# Mutating a minibinder against the toxin RelE

RelE is the toxin of a bacterial addiction module, or toxin–antitoxin pair. The site considered here comprises a strand near its N-terminus and the helices that follow.

Target sequence: MYKIDITKAAGKFIKKLPPKQYRQVVSTILALRENPKPNDSKQLSGYSEYYRVDIGEYRIVYRFDNDTVYIAVIGNRNDDEVYRRFKQQNQ

Starting binder, 73 residues: ENEIAEVKKDDGDYAINMVDKGKPDLLIHAVLTEDGQFWAFIYSKKKDSYTVTNEDKEIIKLHKKIVEKAKAQ

Predicted structure:
């Protein structure tokens, strides 16, 4: 099983979620420990090492190595905020 | 010393924020009630990130306190 590492920003986003959405997002993240490339994951455009999964209204952007899944950004999937935050972290 | 910052309740599950005055914020843990799993998000200032565990004895003990407090509300 993979270890999970969550960026400070992504952790703060999770902390602000209402209980139902919090549980859904956390359960999705925990499932990546067993399989970091679920069938509904997609590679992030322009960033070959990163993947995304969607859960409800949210998008989780992450990468992984042989040992750890690194959660980079979480945000609303209908908003450019996820993509904007990710670009900011990678510049 | 740990403090309970916020308790959120949803259909038998609890999302709990804890703050340790001597440490960075201990973020929300998720409880998957059907199998009794308790997951903690632990902030590491050195890494500037959170790690996830269900094996920390001190956090498991705090979980029991938090669940009892939430039931009293």

The binder faced this site with five strands. Each candidate was made from the running best, initially the starting binder, and compared with it. All structures and binding outcomes described here came from computation rather than experiment.

## Tyr43 to Gly

The predicted effect of Tyr43 to Gly on affinity was detrimental. Tyr43, in the binder's fourth strand, had rested against target Lys8, and the glycine variant could not be placed reliably. Losing the ring probably removed useful packing, and glycine may also have loosened the strand.

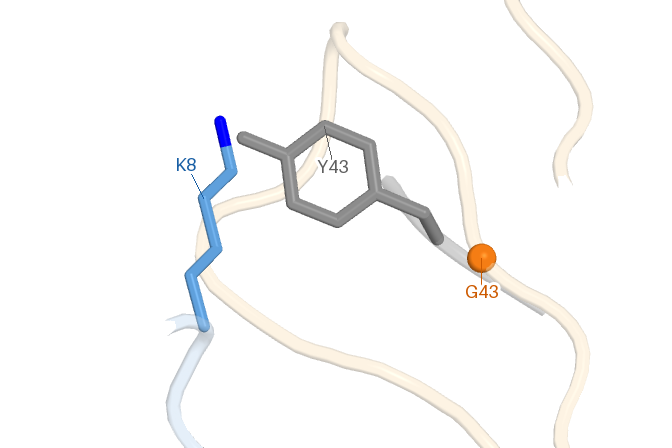
Binder Tyr43 to Gly beside target Lys8, with the old side chain gray, the new residue orange and the target blue. In every panel, a dashed line is a polar contact in that particular model; the text follows the consensus of the predictions, so the two can differ.

## Lys8 to Gln

In the Lys8 to Gln variant, modelled recognition of RelE roughly equalled that of the running best. The binder's first-strand lysine had touched target Pro19 and hydrogen-bonded to the Leu17 backbone. Glutamine only grazed Pro19, but binder His29 gained a possibly compensating hydrogen bond to target Tyr22. Lysine stayed.

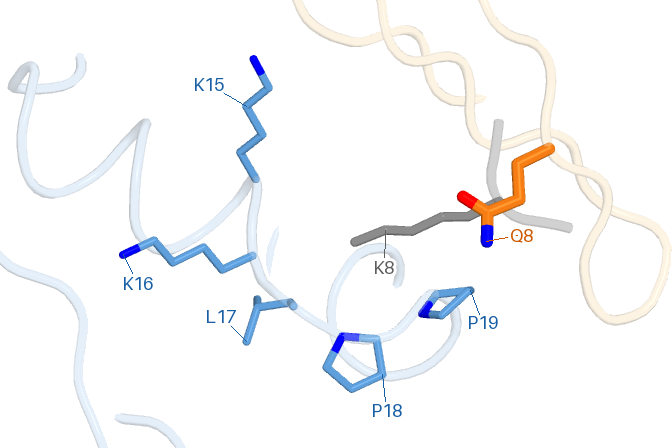
Binder Lys8 to Gln near target Leu17 and Pro19.

## Leu27 to His

Predicted affinity for Leu27 to His was essentially unaltered. This third-strand position traded packing against target Lys15 for a hydrogen bond to it, apparently an even exchange. The mutation was not kept.

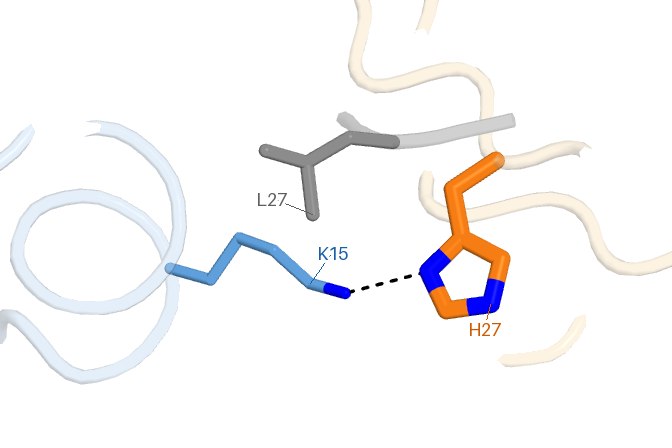
Leu27 to His beside target Lys15, with the old binder laid onto the new pose.

## Asp10 to Glu and Phe41 to Leu

Together, Asp10 to Glu and Phe41 to Leu pushed predicted binding sharply upward, and this candidate became the running best. In the fourth strand, Phe41 had contacted target Ile6 and Val26. The pose now shifted, with Leu41 meeting Ile14, Lys15 and Tyr22, and its backbone hydrogen-bonding to Tyr22. Binder Trp39 left target Leu30 and Arg33 for Tyr22, while binder Val31 reached Arg23.

In the first strand, Glu10 still touched target Pro19 but lacked the aspartate's salt bridge to Arg23 and hydrogen bond to the Lys20 backbone. The smaller leucine may have let the sheet settle against the helices, but neither mutation was tried alone.

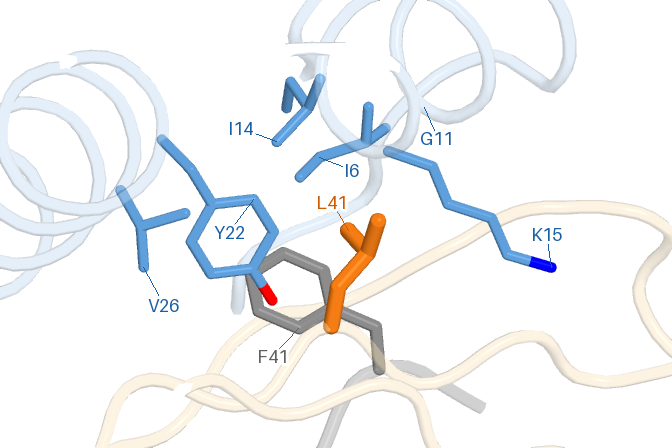
Phe41 to Leu among target Ile6, Ile14, Lys15, Tyr22 and Val26.

## Thr51 to Ile

The Thr51 to Ile variant had a computed affinity similar to the running best and was set aside. In the fifth strand, threonine had hydrogen-bonded to the backbone of target Ile4. Isoleucine, lacking a hydroxyl, merely brushed Ile4 and Ile6, and binder Val52 lost its Ile4 contact. These interactions seemed dispensable.

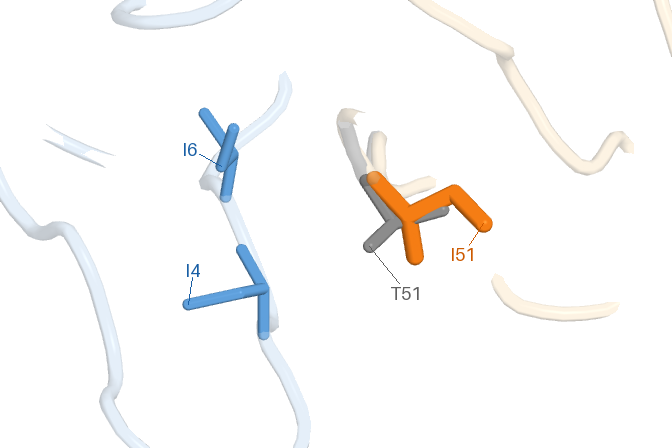
Thr51 to Ile beside target Ile4 and Ile6.

## Asp13 to Ser

Asp13 to Ser was a predicted setback. The second-strand aspartate had formed a salt bridge with target Arg23, whereas neutral serine scarcely reached Arg23 or Pro19. Binder Val31 also lost Arg23, and Trp39 lost Tyr22, suggesting that the charge pair steadied neighbouring contacts. Aspartate stayed.

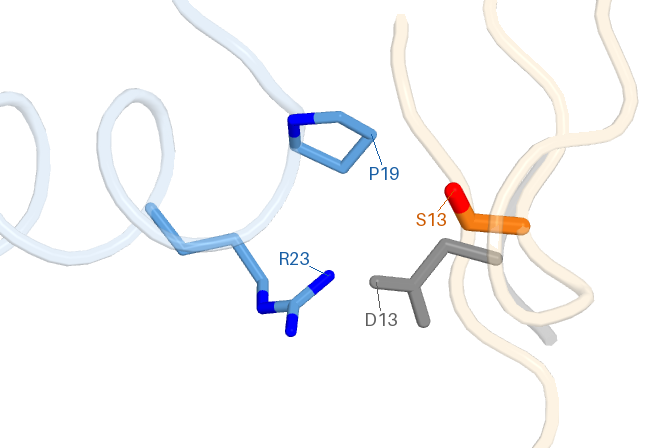
Asp13 to Ser near target Pro19 and Arg23.

## Leu41 to Trp and Val52 to Met

The computed effect of Leu41 to Trp with Val52 to Met was detrimental. Tryptophan added contacts with target Ile6 and Gly11, while methionine, in the fifth strand, kept valine's partners except Ile29. Despite further gains elsewhere, binder Glu10 lost target Pro19, and His29 lost its Lys15 packing and backbone hydrogen bond to Tyr22. Extra bulk at either position may have disturbed the fit, and both mutations were dropped.

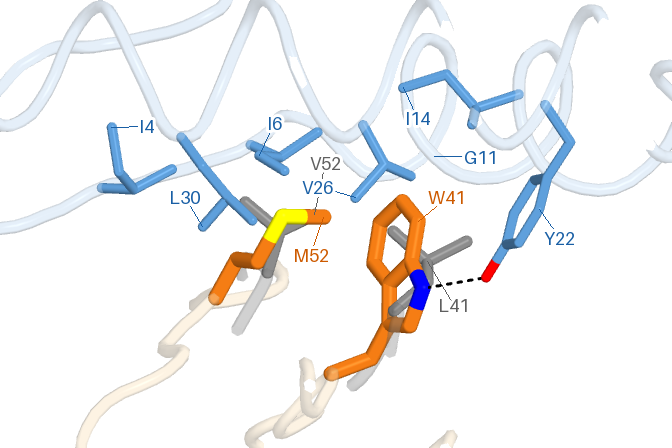
Leu41 to Trp and Val52 to Met against target Ile6, Ile14, Tyr22, Val26 and Leu30.

## Tyr50 to Phe

In the Tyr50 to Phe variant, predicted recognition about matched the running best. Both fifth-strand rings lay against target Ile6, Lys8 and Gly11, and the main-chain hydrogen bond with Ile6 persisted. The hydroxyl appeared to contribute little, though tyrosine was retained.

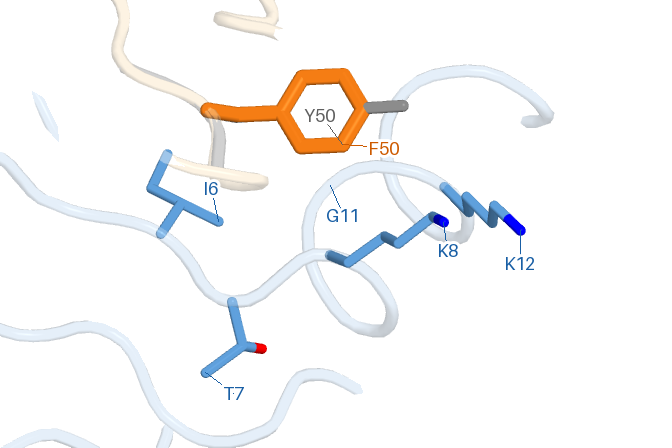
Tyr50 to Phe beside target Ile6, Lys8 and Gly11.

## Tyr50 to Val

Predicted affinity for Tyr50 to Val was severely compromised, and no dependable pose emerged. Valine suits strands, but it was probably too short to replace a ring spanning target Ile6, Lys8 and Gly11. A helical glycine leaves room that a flat aromatic group can fill.

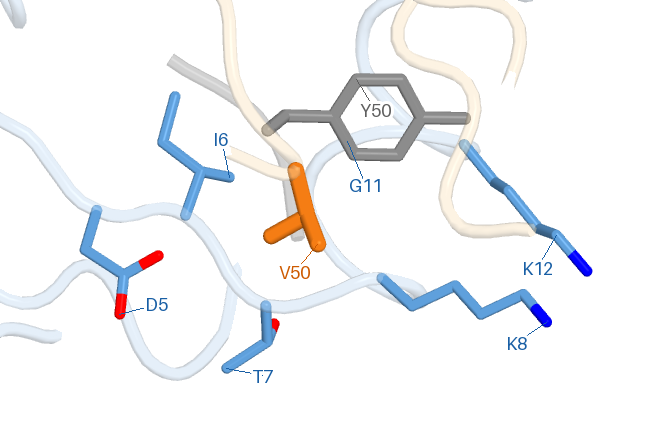
Tyr50 to Val, laid onto the earlier pose, near target Ile6, Lys8 and Gly11.

## Val52 to Glu

Val52 to Glu pushed modelled binding steeply downward. Valine had occupied a hydrophobic patch of target Ile4, Ile6, Val26, Ile29 and Leu30. With glutamate, the binder's placement became uncertain, plausibly because burying a charge among such residues is costly.

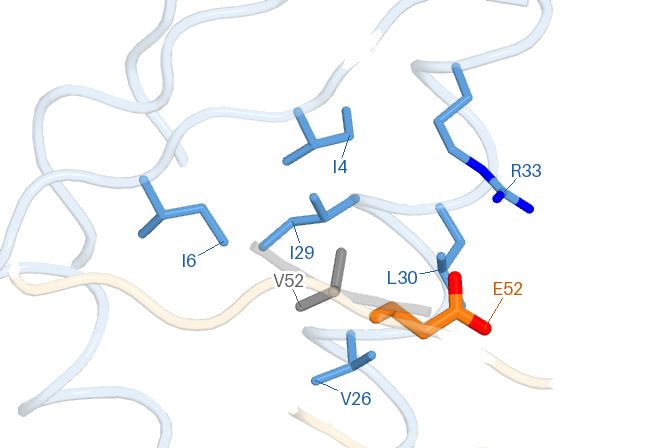
Val52 to Glu, laid onto the earlier pose, among target Ile4, Ile6, Val26, Ile29 and Leu30.

## Ala40 to Leu

The Ala40 to Leu variant had far lower computed affinity than the running best. This fourth-strand alanine had only skimmed target Tyr22, yet leucine left no trustworthy pose. The contacts did not explain the loss, although crowding within the binder was one possibility.

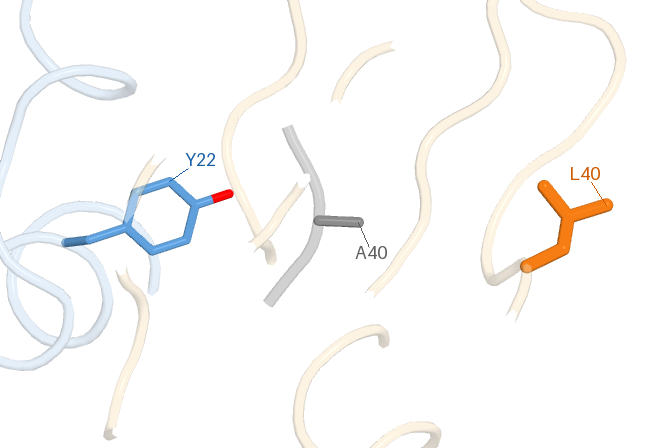
Ala40 to Leu, laid onto the earlier pose, near target Tyr22.

## Tyr50 to Ser and Asn54 to Trp

Tyr50 to Ser with Asn54 to Trp was predicted to be a major setback. The pair removed the ring beside target Gly11 and enlarged a loop residue that had touched Leu30, and the complex could not be modelled convincingly. The result resembled Tyr50 to Val, but tryptophan may have contributed. The running best stood.

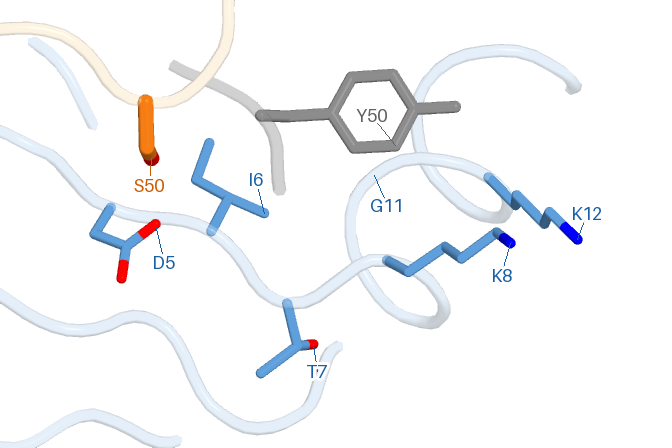
Tyr50 to Ser, laid onto the earlier pose, near target Ile6, Lys8 and Gly11.

## Asp48 to Asn and Val52 to Ala

The predicted effect of Asp48 to Asn with Val52 to Ala was strongly beneficial, and both fifth-strand mutations entered the running best. Each actually lost contacts: Asn48 gave up a salt bridge to target Lys8, and Ala52 retained only Leu30 of the hydrophobic patch.

Elsewhere, binder Thr33 gained target Arg23, Tyr50 gained Lys15, and Leu41 exchanged Lys15 for Val26, while Trp39 lost its backbone hydrogen bond to Tyr22. A smaller residue at position 52 may have allowed better seating, although the two mutations' effects were not separated.

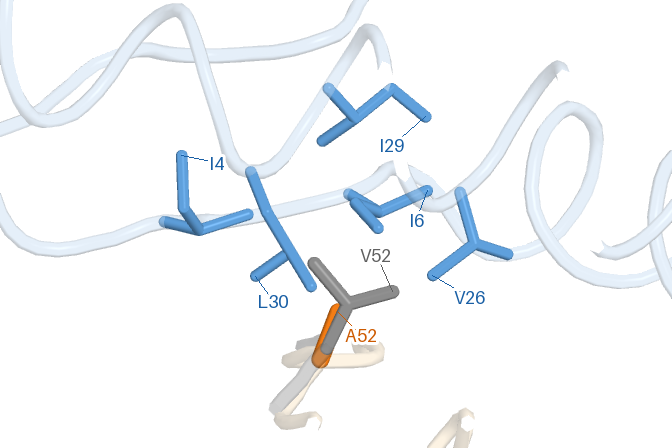
Val52 to Ala facing target Ile4, Ile6, Val26, Ile29 and Leu30.

## Glu10 to Tyr and His29 to Phe

With Glu10 to Tyr and His29 to Phe, modelled recognition was far poorer than in the running best. Position 10 still touched target Pro19. In the third strand, however, His29 had lain against Lys15 and Tyr22, with a backbone hydrogen bond to the latter, and phenylalanine only grazed Tyr22. Binder Trp39 and Tyr50 also lost packing on Tyr22 and Lys15, respectively. This pointed to position 29 without isolating it, and neither mutation was kept.

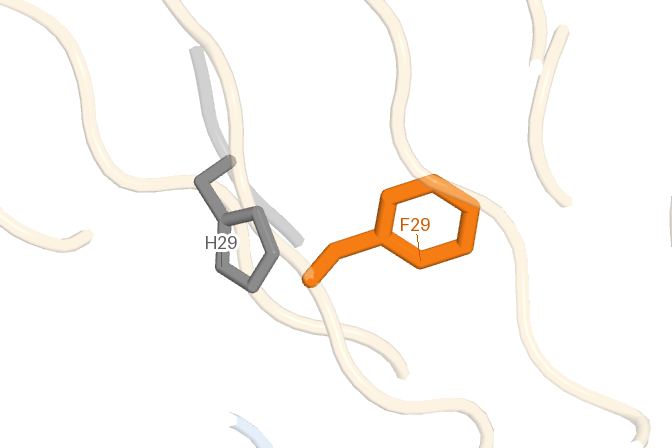
His29 to Phe, with the old binder laid onto the new pose.

## Ala40 to Trp

Computed affinity for Ala40 to Trp was badly compromised. Alanine's faint touch on target Tyr22 gave way to no lasting contact, and the pose moved. Binder Leu27, Val31 and Trp39 found new packing, but Asp13 and Val31 lost target Pro19, and His29 lost its backbone hydrogen bond to Tyr22. As with leucine, the position seemed intolerant of bulk.

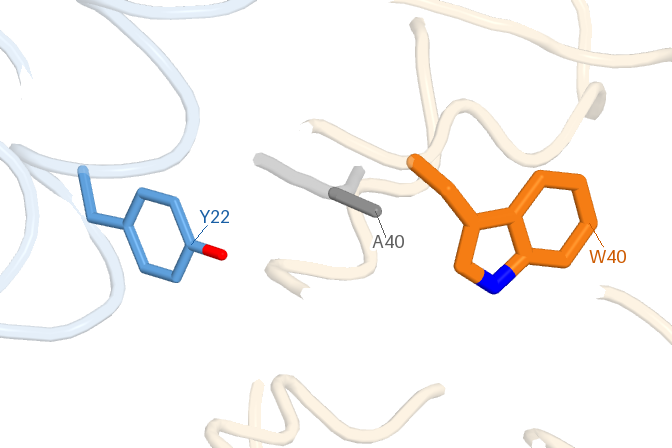
Ala40 to Trp near target Tyr22.

## Leu41 to Val

Leu41 to Val left predicted binding about where it was. Valine kept the contact with target Ile14 and the backbone hydrogen bond to Tyr22, but no longer packed against Tyr22 or Val26. A smaller aliphatic residue apparently sufficed, though leucine stayed.

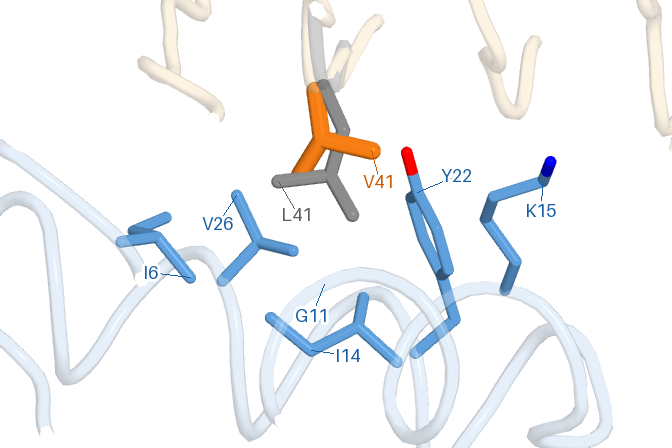
Leu41 to Val among target Ile14, Tyr22 and Val26.

## Ala15 to Val

The Ala15 to Val variant had higher predicted affinity and became the running best. The second-strand alanine had no persistent target contact by this stage, and valine only brushed target Pro19. So light a touch hardly explained the gain; valine's preference for strands may have helped.

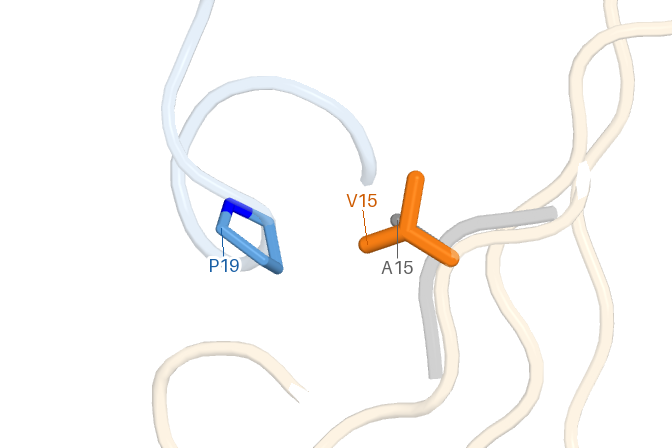
Ala15 to Val near target Pro19.

## Asn48 to Asp and Ser49 to Lys

Asn48 to Asp with Ser49 to Lys was predicted to be a wash and was not adopted. Asp48 restored the salt bridge to target Lys8, while Lys49 replaced serine's hydrogen bond to target Asp5 with packing and a salt bridge. These fifth-strand charge pairs may have only repaid the cost of shedding water.

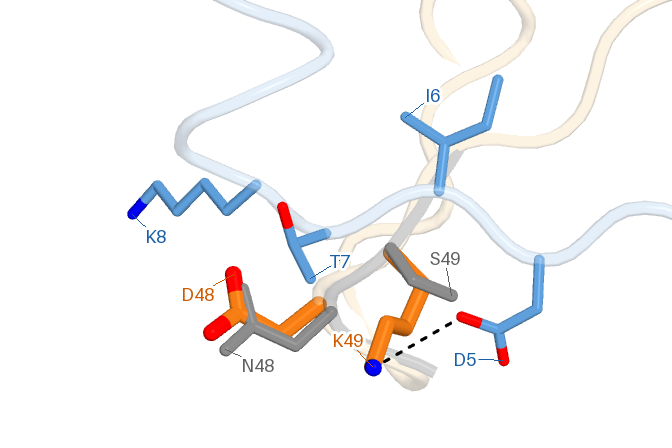
Asn48 to Asp and Ser49 to Lys beside target Asp5 and Lys8.

## What RelE asks of a binder

The overall best design: ENEIAEVKKEDGDYVINMVDKGKPDLLIHAVLTEDGQFWALIYSKKKNSYTATNEDKEIIKLHKKIVEKAKAQ

It carried Asp10 to Glu, Ala15 to Val, Phe41 to Leu, Asp48 to Asn and Val52 to Ala. Its predicted binding was far better than the starting binder's, and its interface was modelled with confidence.

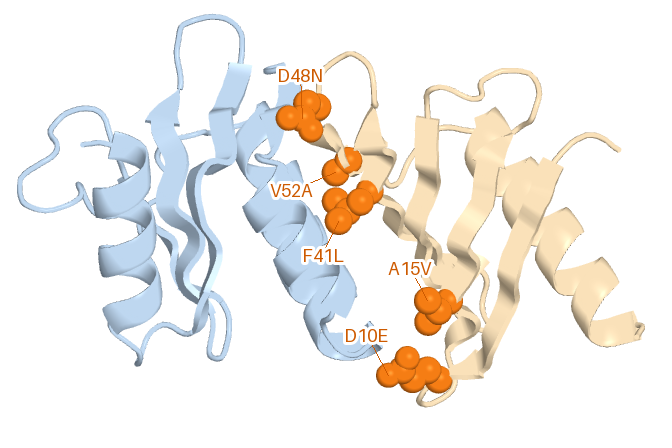
The final complex, with the target pale blue, the binder pale orange and side chains that differ from the start as orange spheres.

The predictions favored a binder that paired with the target's strand and laid its sheet across the helices. At the strand, they called for an aromatic residue at binder position 50, tyrosine or phenylalanine, bonded through its backbone to target Ile6 and covering Gly11. Binder Tyr43 added packing against target Lys8.

On the helices, the favored arrangement gathered binder His29, Val31, Trp39 and a leucine or valine at position 41 around target Tyr22, with binder Asp13 offering a negative charge to Arg23. Within the binder, valine was preferred to alanine at position 15, and alanine fared best at position 40 and, alongside Asn48, at position 52.

The predictions argued against bulk at position 40, a buried charge at 52, enlarging 41 and 52 together, and removing the rings at 43 or 50. Extra contacts or salt bridges did not in themselves improve predicted binding.